# Designing a minibinder against ribosomal protein bL9

The target is bL9, a protein of the large ribosomal subunit, from Bacillota. The binder is a helical miniprotein of 93 residues.

Target sequence: MKVILLKDVKGTGKKGEVKEVAEGYARNFLIPRKMAVAATQGNMNALKDQKQREQRRKEEERKEAEALAEKLNKMKVSISMKLGKDGRTFGSITSKQISEILKKQHQMNVDKRKIQLDQPIRSLGVTKVPVKLHPEVTATLAVHVVEE

Starting binder sequence: SLEEAMQAAFGFIADLALEIALRFSQEEAERLIEAMKSIIKSKLEEAEEEESTEEIEALKELYEVALEMLEWYAETFRDPEKYEEYLENYRSQ

Co-folded model of the target and the binder:
Amino acid sequence: MKVILLKDVKGTGKKGEVKEVAEGYARNFLIPRKMAVAATQGNMNALKDQKQREQRRKEEERKEAEALAEKLNKMKVSISMKLGKDGRTFGSITSKQISEILKKQHQMNVDKRKIQLDQPIRSLGVTKVPVKLHPEVTATLAVHVVEE
Amino acid sequence: SLEEAMQAAFGFIADLALEIALRFSQEEAERLIEAMKSIIKSKLEEAEEEESTEEIEALKELYEVALEMLEWYAETFRDPEKYEEYLENYRSQ
């Protein structure tokens, strides 16, 4: 008897798999426990449609991340810093500040957690900051720190 | 194959649990399931003492799933409402 697993079933298979199982096991254990449903044509069609929608959603997410990365790769973000008497900077620039400038000045919502800044920026000049927009998509943002 | 043997064992346990529920009183059925659990638990303990091989690990997995199945049947047969629901599911096939 073919069933669609509704959850991971130890010794049988993983959630979403179609498995051939013993009829009694399906009818008298898996189905009554709502761990599986019969692999009817209707249930198979529903599973297929769900997998197709998920694949399309993942592809759309990747394409959106690529479009955003293209914009970030071309962008220049300018941030001012004050210098002390000895020419050293007052303070530092964090992922949070970069995220805020992207939103305020460029109308772009980029979560600060996606901005891969190992250490706060403490120097003038250009720092290239990786922005991980998607597992397969990383942008490089040019952060220009200039004297106030 | 090993996968086929496991499926046959799971089918046998599920069929036997149904037969027990149909032929015995609720109280007797629960006691029989508990006796089966004790036997399988003993077999798992024996397998745990063996050197790990692919066959021994598969046997342990079979016994672990069998115990999980029997635990669910014991809980189901212990509760009059769950017991009737189980039988009604069979009757409504």

The site on the target includes a loop from Lys10 to Thr12, a strand from Lys19 to Val21, and a helical stretch bearing Tyr25, Asn28, Phe29 and Arg33. The starting binder meets it with helices 1 and 3. None of these binders has been made or assayed, so all structures and binding effects are predictions.

Each variant is compared with the parent sequence, the best design up to that point.

## The aromatic face and the loop at Gly11

The first variant has valine in place of Met69 and histidine in place of Gln93, and it ranks far worse. No reliable binding arrangement is predicted. In the parent, Met69 of helix 3 lies against target Tyr25 and Phe29, whereas the terminal Gln93 only grazes target Arg27. A short, branched valine probably cannot reach the rings as methionine does, although the two substitutions are not separated.

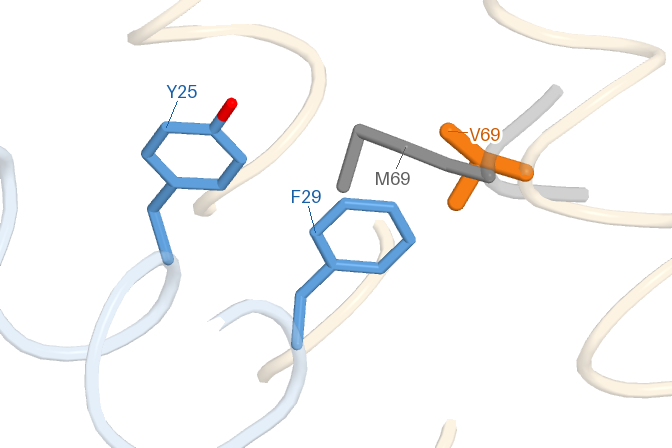
Valine in place of binder Met69 beside target Tyr25 and Phe29, with the old side chain in gray, the new one in orange and target residues in blue. In every panel, a dashed line is a polar contact in that particular model; a bond that most other predictions lack is treated as absent in the text.

With lysine in place of Met6 and arginine in place of Glu84, the design ranks better and becomes the parent. Either side chain at position 6, in helix 1, just brushes target Gly11, and position 84, in helix 4, makes no lasting contact. Some interactions even disappear, including the salt bridge from binder Glu3 to target Lys19. The contacts do not explain the gain.

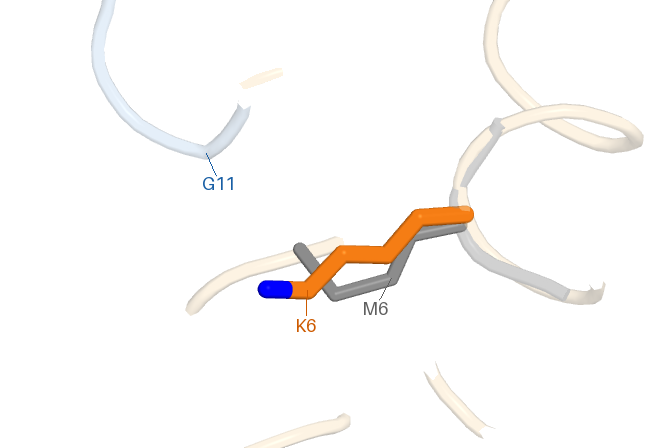
Lysine in place of binder Met6, near target Gly11.

## The target strand and the binder's helices

Tyrosine in place of Glu3 ranks better, and it too is carried forward. The glutamate, near the start of helix 1, no longer has a steady partner. Tyrosine rests against target Thr12 and Lys19 and forms a hydrogen bond to the backbone of Glu20. Binder Gln7 meanwhile trades a hydrogen bond to the target's Ala22 backbone for one to Thr12. This single substitution suggests that the spot suits a ring that can cover the hydrocarbon parts of nearby side chains while offering a polar tip.

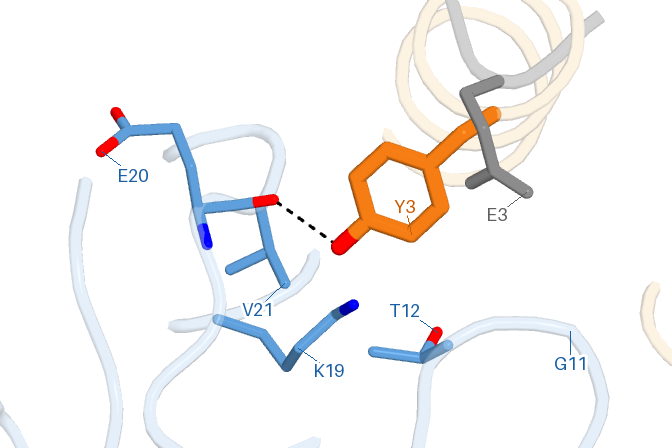
Tyrosine in place of binder Glu3, among target Gly11, Thr12, Lys19, Glu20 and Val21.

Glutamate in place of Ala35 leaves the ranking about the same, so the parent stands. This helix 2 position has no regular contact with the target in either form. Binder Gln7 regains its bond to Ala22, with no evident benefit.

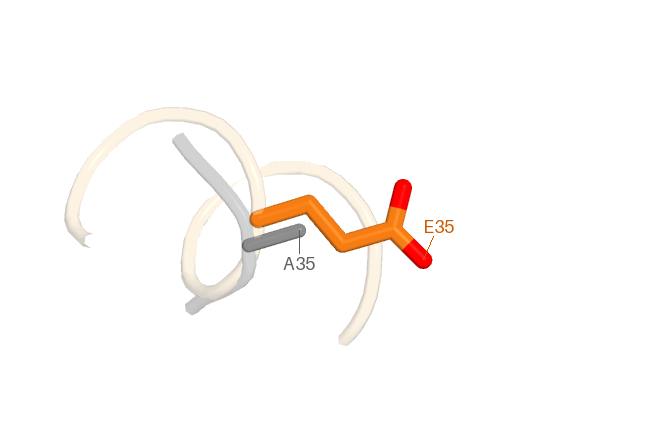
Glutamate in place of binder Ala35, with no target residue close enough to be drawn.

A variant with phenylalanine in place of Tyr3 and serine in place of Ala14 ranks worse. Phenylalanine still touches target Thr12 but loses the Lys19 contact and, lacking a hydroxyl, the bond to Glu20. Position 14 only skims the target helix before and after. The missing hydroxyl is the likelier cause, though serine may contribute.

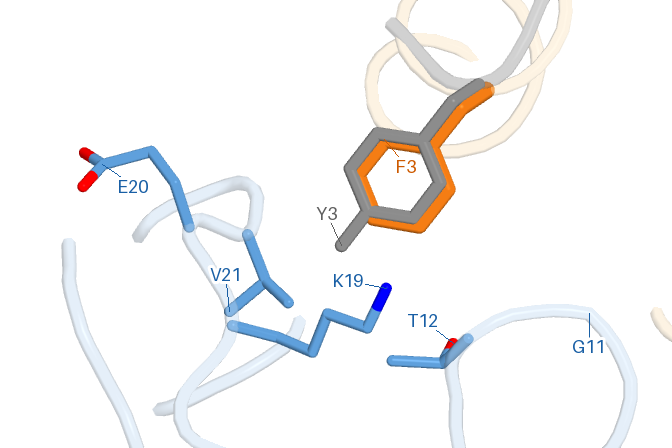
Phenylalanine in place of binder Tyr3, near target Thr12, Lys19 and Glu20.

Three substitutions in helix 3, asparagine in place of Glu61, tyrosine in place of Met69 and valine in place of Tyr73, together rank far worse. The prediction no longer settles on a dependable complex. In the parent, Glu61 leans on target Lys10, Met69 covers Tyr25 and Phe29, and Tyr73 touches Phe29 while bonding to the Asn28 backbone. Both replacements of Met69, one smaller and one bulkier, accompany this kind of collapse. That hints at a demanding fit, but neither is tested alone.

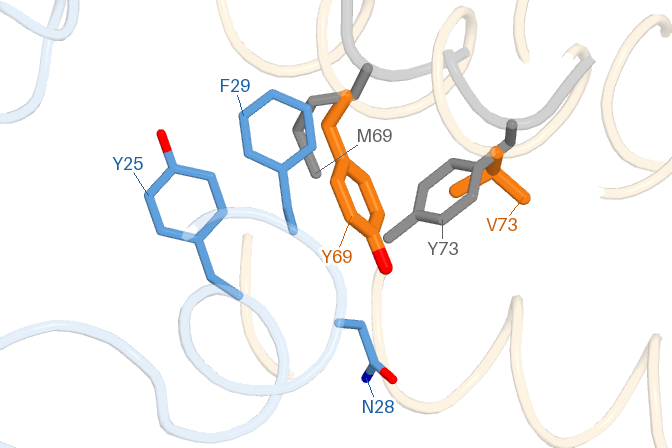
Tyrosine in place of binder Met69 and valine in place of Tyr73, beside target Tyr25, Asn28 and Phe29.

Histidine in place of Tyr3, combined with leucine in place of Gln93, ranks worse. Histidine keeps the hydrogen bond to target Glu20 but gives up the packing against Thr12 and Lys19. Leucine stays against target Arg27 but lacks the glutamine's bond to its backbone. Either loss could matter, yet phenylalanine and histidine each reproduce only part of what tyrosine does, which suggests that position 3 needs both bulk and a hydrogen bond.

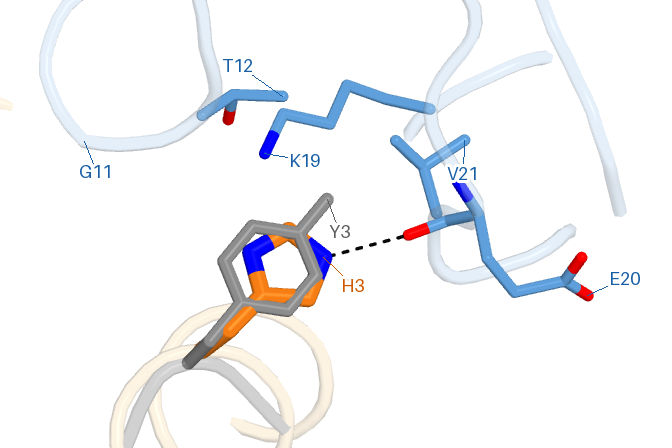
Histidine in place of binder Tyr3, near target Thr12, Lys19 and Glu20.

## Around target Lys10, Tyr25 and Asn28

The design also ranks worse with lysine in place of Glu64, leucine in place of Glu68 and serine in place of Tyr73. Reversing the charge at position 64 removes a salt bridge to target Lys10, although Leu68 now lies against that lysine. Serine leaves target Asn28 and Phe29 and bonds to Arg33. The binder shifts, and its Tyr3 comes away from Thr12 and Lys19. The new contacts apparently cannot make up for the lost charge pair and ring packing.

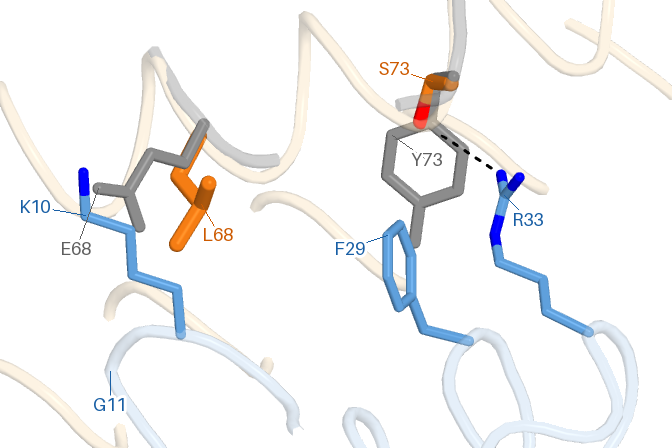
Serine in place of binder Tyr73 and leucine in place of Glu68, with target Lys10, Gly11, Phe29 and Arg33, and the old binder superimposed on the new pose.

Glutamine in place of Phe10 and asparagine in place of Asp15, both in helix 1, give a variant that ranks far worse. Gln10 still touches target Tyr25 and adds a hydrogen bond to it, while Asn15 bonds to target Asn28. However, binder Tyr3 and Gln7 lose their hold on Thr12, and Glu61 its packing on Lys10. More hydrogen bonds need not mean stronger predicted binding. Burying a polar amide where a hydrophobic ring sat may cost more than the bonds repay.

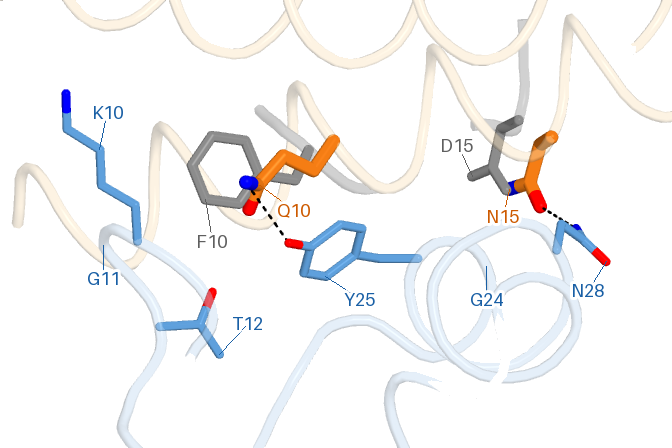
Glutamine in place of binder Phe10 and asparagine in place of Asp15, near target Thr12, Tyr25 and Asn28.

With methionine in place of Phe10 and phenylalanine in place of Tyr73, the ranking is essentially unchanged and the parent is retained. Methionine preserves the packing on target Tyr25. Phe73 stays against target Phe29 but loses the bond to Asn28, a residue that binder Asp15 and Leu18 now engage. Both positions seem to accept another large nonpolar side chain.

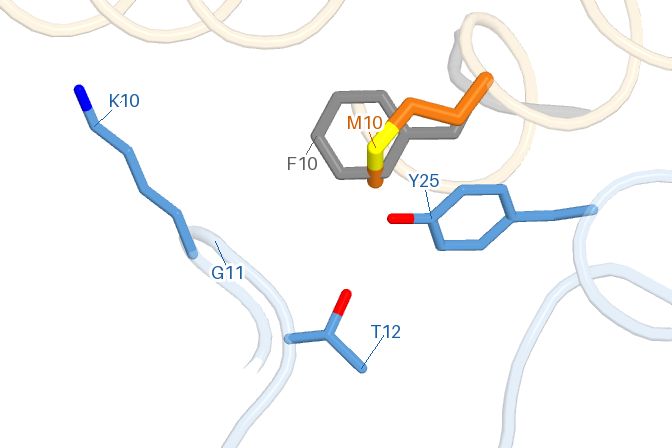
Methionine in place of binder Phe10, with target Lys10, Gly11, Thr12 and Tyr25.

Combining phenylalanine in place of Tyr3, tyrosine in place of Phe10 and histidine in place of Asn89 ranks far worse. Phe3 again loses target Lys19 and Glu20. Tyr10 keeps the contact with Tyr25, and His89 in helix 4 gains a bond to the target's Arg27 backbone and packing on Pro32. The drop exceeds that of the earlier Phe3 variant, and the contacts do not show why. An added hydroxyl at position 10 may be unwelcome, as glutamine's amide appears to be.

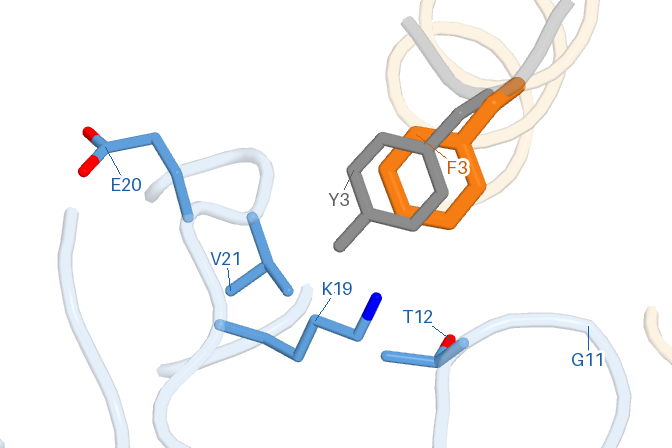
Phenylalanine in place of binder Tyr3, with target Gly11, Thr12, Lys19, Glu20 and Val21.

Methionine in place of Ala5, valine in place of Leu18 and threonine in place of Ala29 rank better together, and all three enter the parent sequence. Positions 5 and 29, in helices 1 and 2, have no sustained contact with the target. Val18 in helix 1 sits against target Asn28, which the parent's leucine only grazes. Binder Asp15 also bonds to Asn28, Gln7 recovers Ala22, and Glu61 reaches Gly11. The smaller valine may let the helix settle more snugly, but the gain belongs to the set.

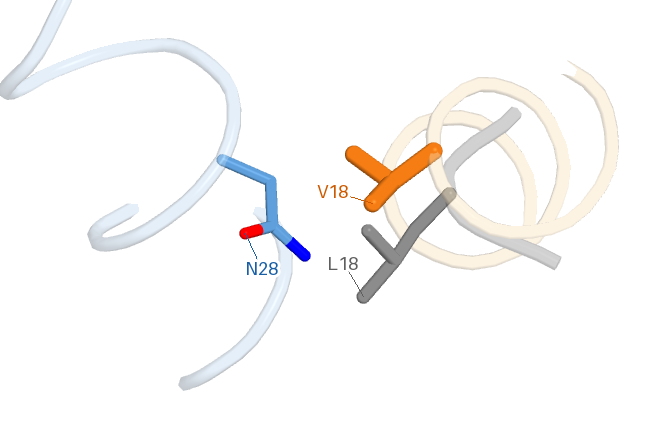
Valine in place of binder Leu18, beside target Asn28.

Glutamine in place of Lys6 with phenylalanine in place of Tyr73 ranks level with the parent and is not adopted. Position 6 remains at the fringe of target Gly11. Phe73 once more keeps target Phe29 and forgoes the Asn28 bond, supporting the inference that the ring matters more here than the hydroxyl.

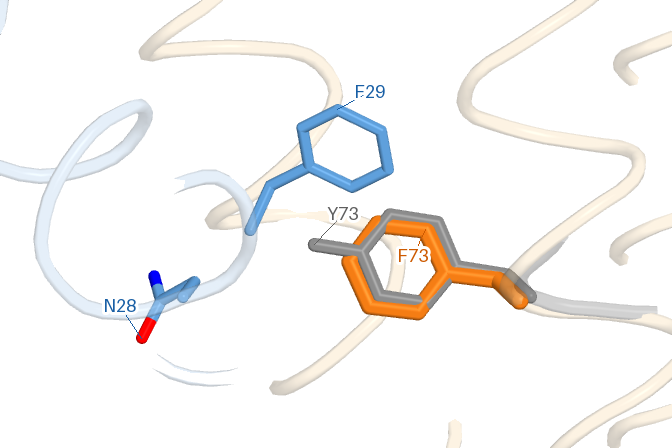
Phenylalanine in place of binder Tyr73, beside target Asn28 and Phe29.

## Between target Thr12, Val21 and Tyr25

A variant with asparagine in place of Gln7, aspartate in place of Glu61 and glutamine in place of Tyr90 ranks worse. Asn7 retains target Val21 and Ala22 but no longer reaches Thr12 or Tyr25. Asp61 only brushes target Lys10, where glutamate packs against both Lys10 and Gly11. Gln90 in helix 4 adds hydrogen bonds to target Arg27 and Asn28. The first two substitutions each preserve the functional group while removing one carbon, so lost reach is a plausible explanation.

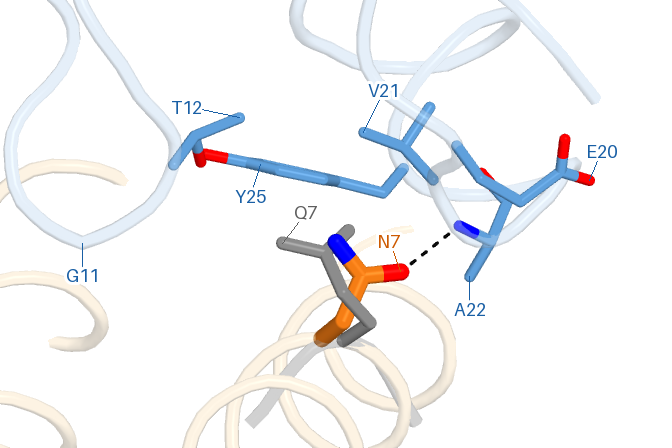
Asparagine in place of binder Gln7, near target Thr12, Val21, Ala22 and Tyr25.

Arginine in place of Gln7 and alanine in place of Phe10 rank far worse, and no trustworthy placement of the binder emerges. Both parent residues lie against target Tyr25, and Gln7 also links Thr12, Val21 and Ala22. Arginine may be too large for that space and alanine too small to cover the ring, though their effects cannot be told apart.

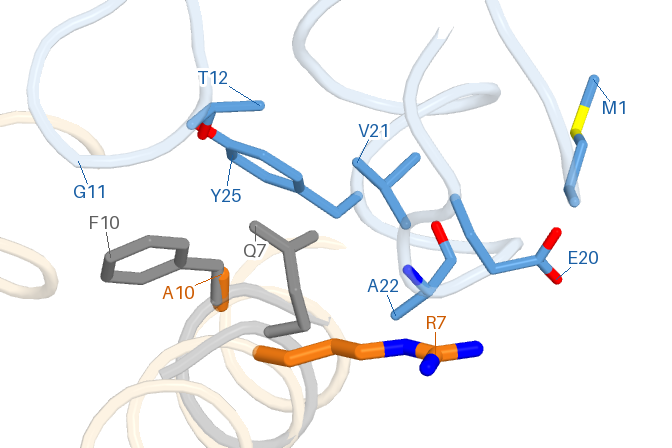
Arginine in place of binder Gln7 and alanine in place of Phe10, near target Thr12, Val21, Ala22 and Tyr25.

## The complete interface

The best design carries Tyr3, Met5, Lys6, Val18, Thr29 and Arg84. It ranks far better than the starting binder, and its interface is predicted with confidence.

Final binder sequence: SLYEMKQAAFGFIADLAVEIALRFSQEETERLIEAMKSIIKSKLEEAEEEESTEEIEALKELYEVALEMLEWYAETFRDPEKYREYLENYRSQ

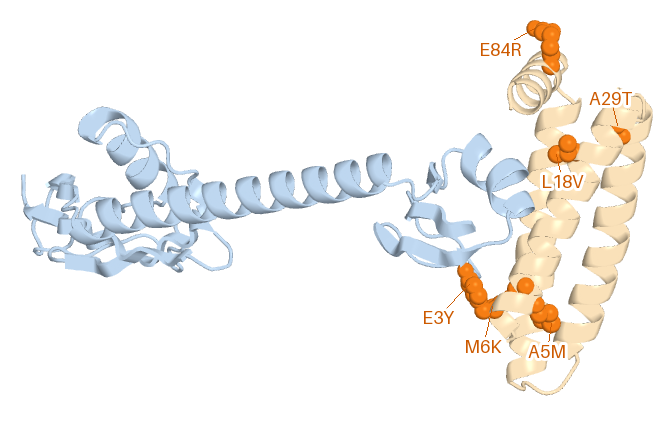
The whole final complex, with the target in pale blue, the binder in pale orange and side chains that differ from the start as orange spheres.

On binder helix 1, the predictions favor tyrosine at position 3 to cover target Thr12 and Lys19 and bond to Glu20, the only gain traced to a single substitution. They also favor glutamine at 7 to span Thr12, Ala22 and Tyr25, and phenylalanine or methionine at 10 against Tyr25. Binder Asp15 and Val18 meet target Asn28, and Tyr86 of helix 4 bonds to its backbone.

On helix 3, the favored designs present Glu61, Glu64 and Val65 to target Lys10. They cover the target's aromatic face with Met69, Trp72 and either tyrosine or phenylalanine at 73. Val65, Trp72 and Tyr86 are never varied, so their roles rest on contacts alone.

Although drawn mostly from combined substitutions, the predictions argue against shortening positions 7 and 61, placing a polar or tiny residue at 10, replacing Met69, removing the ring at 73, or putting a positive charge at 64. They favor preserving the packing against the target's loop and aromatic rings over trading it for extra hydrogen bonds.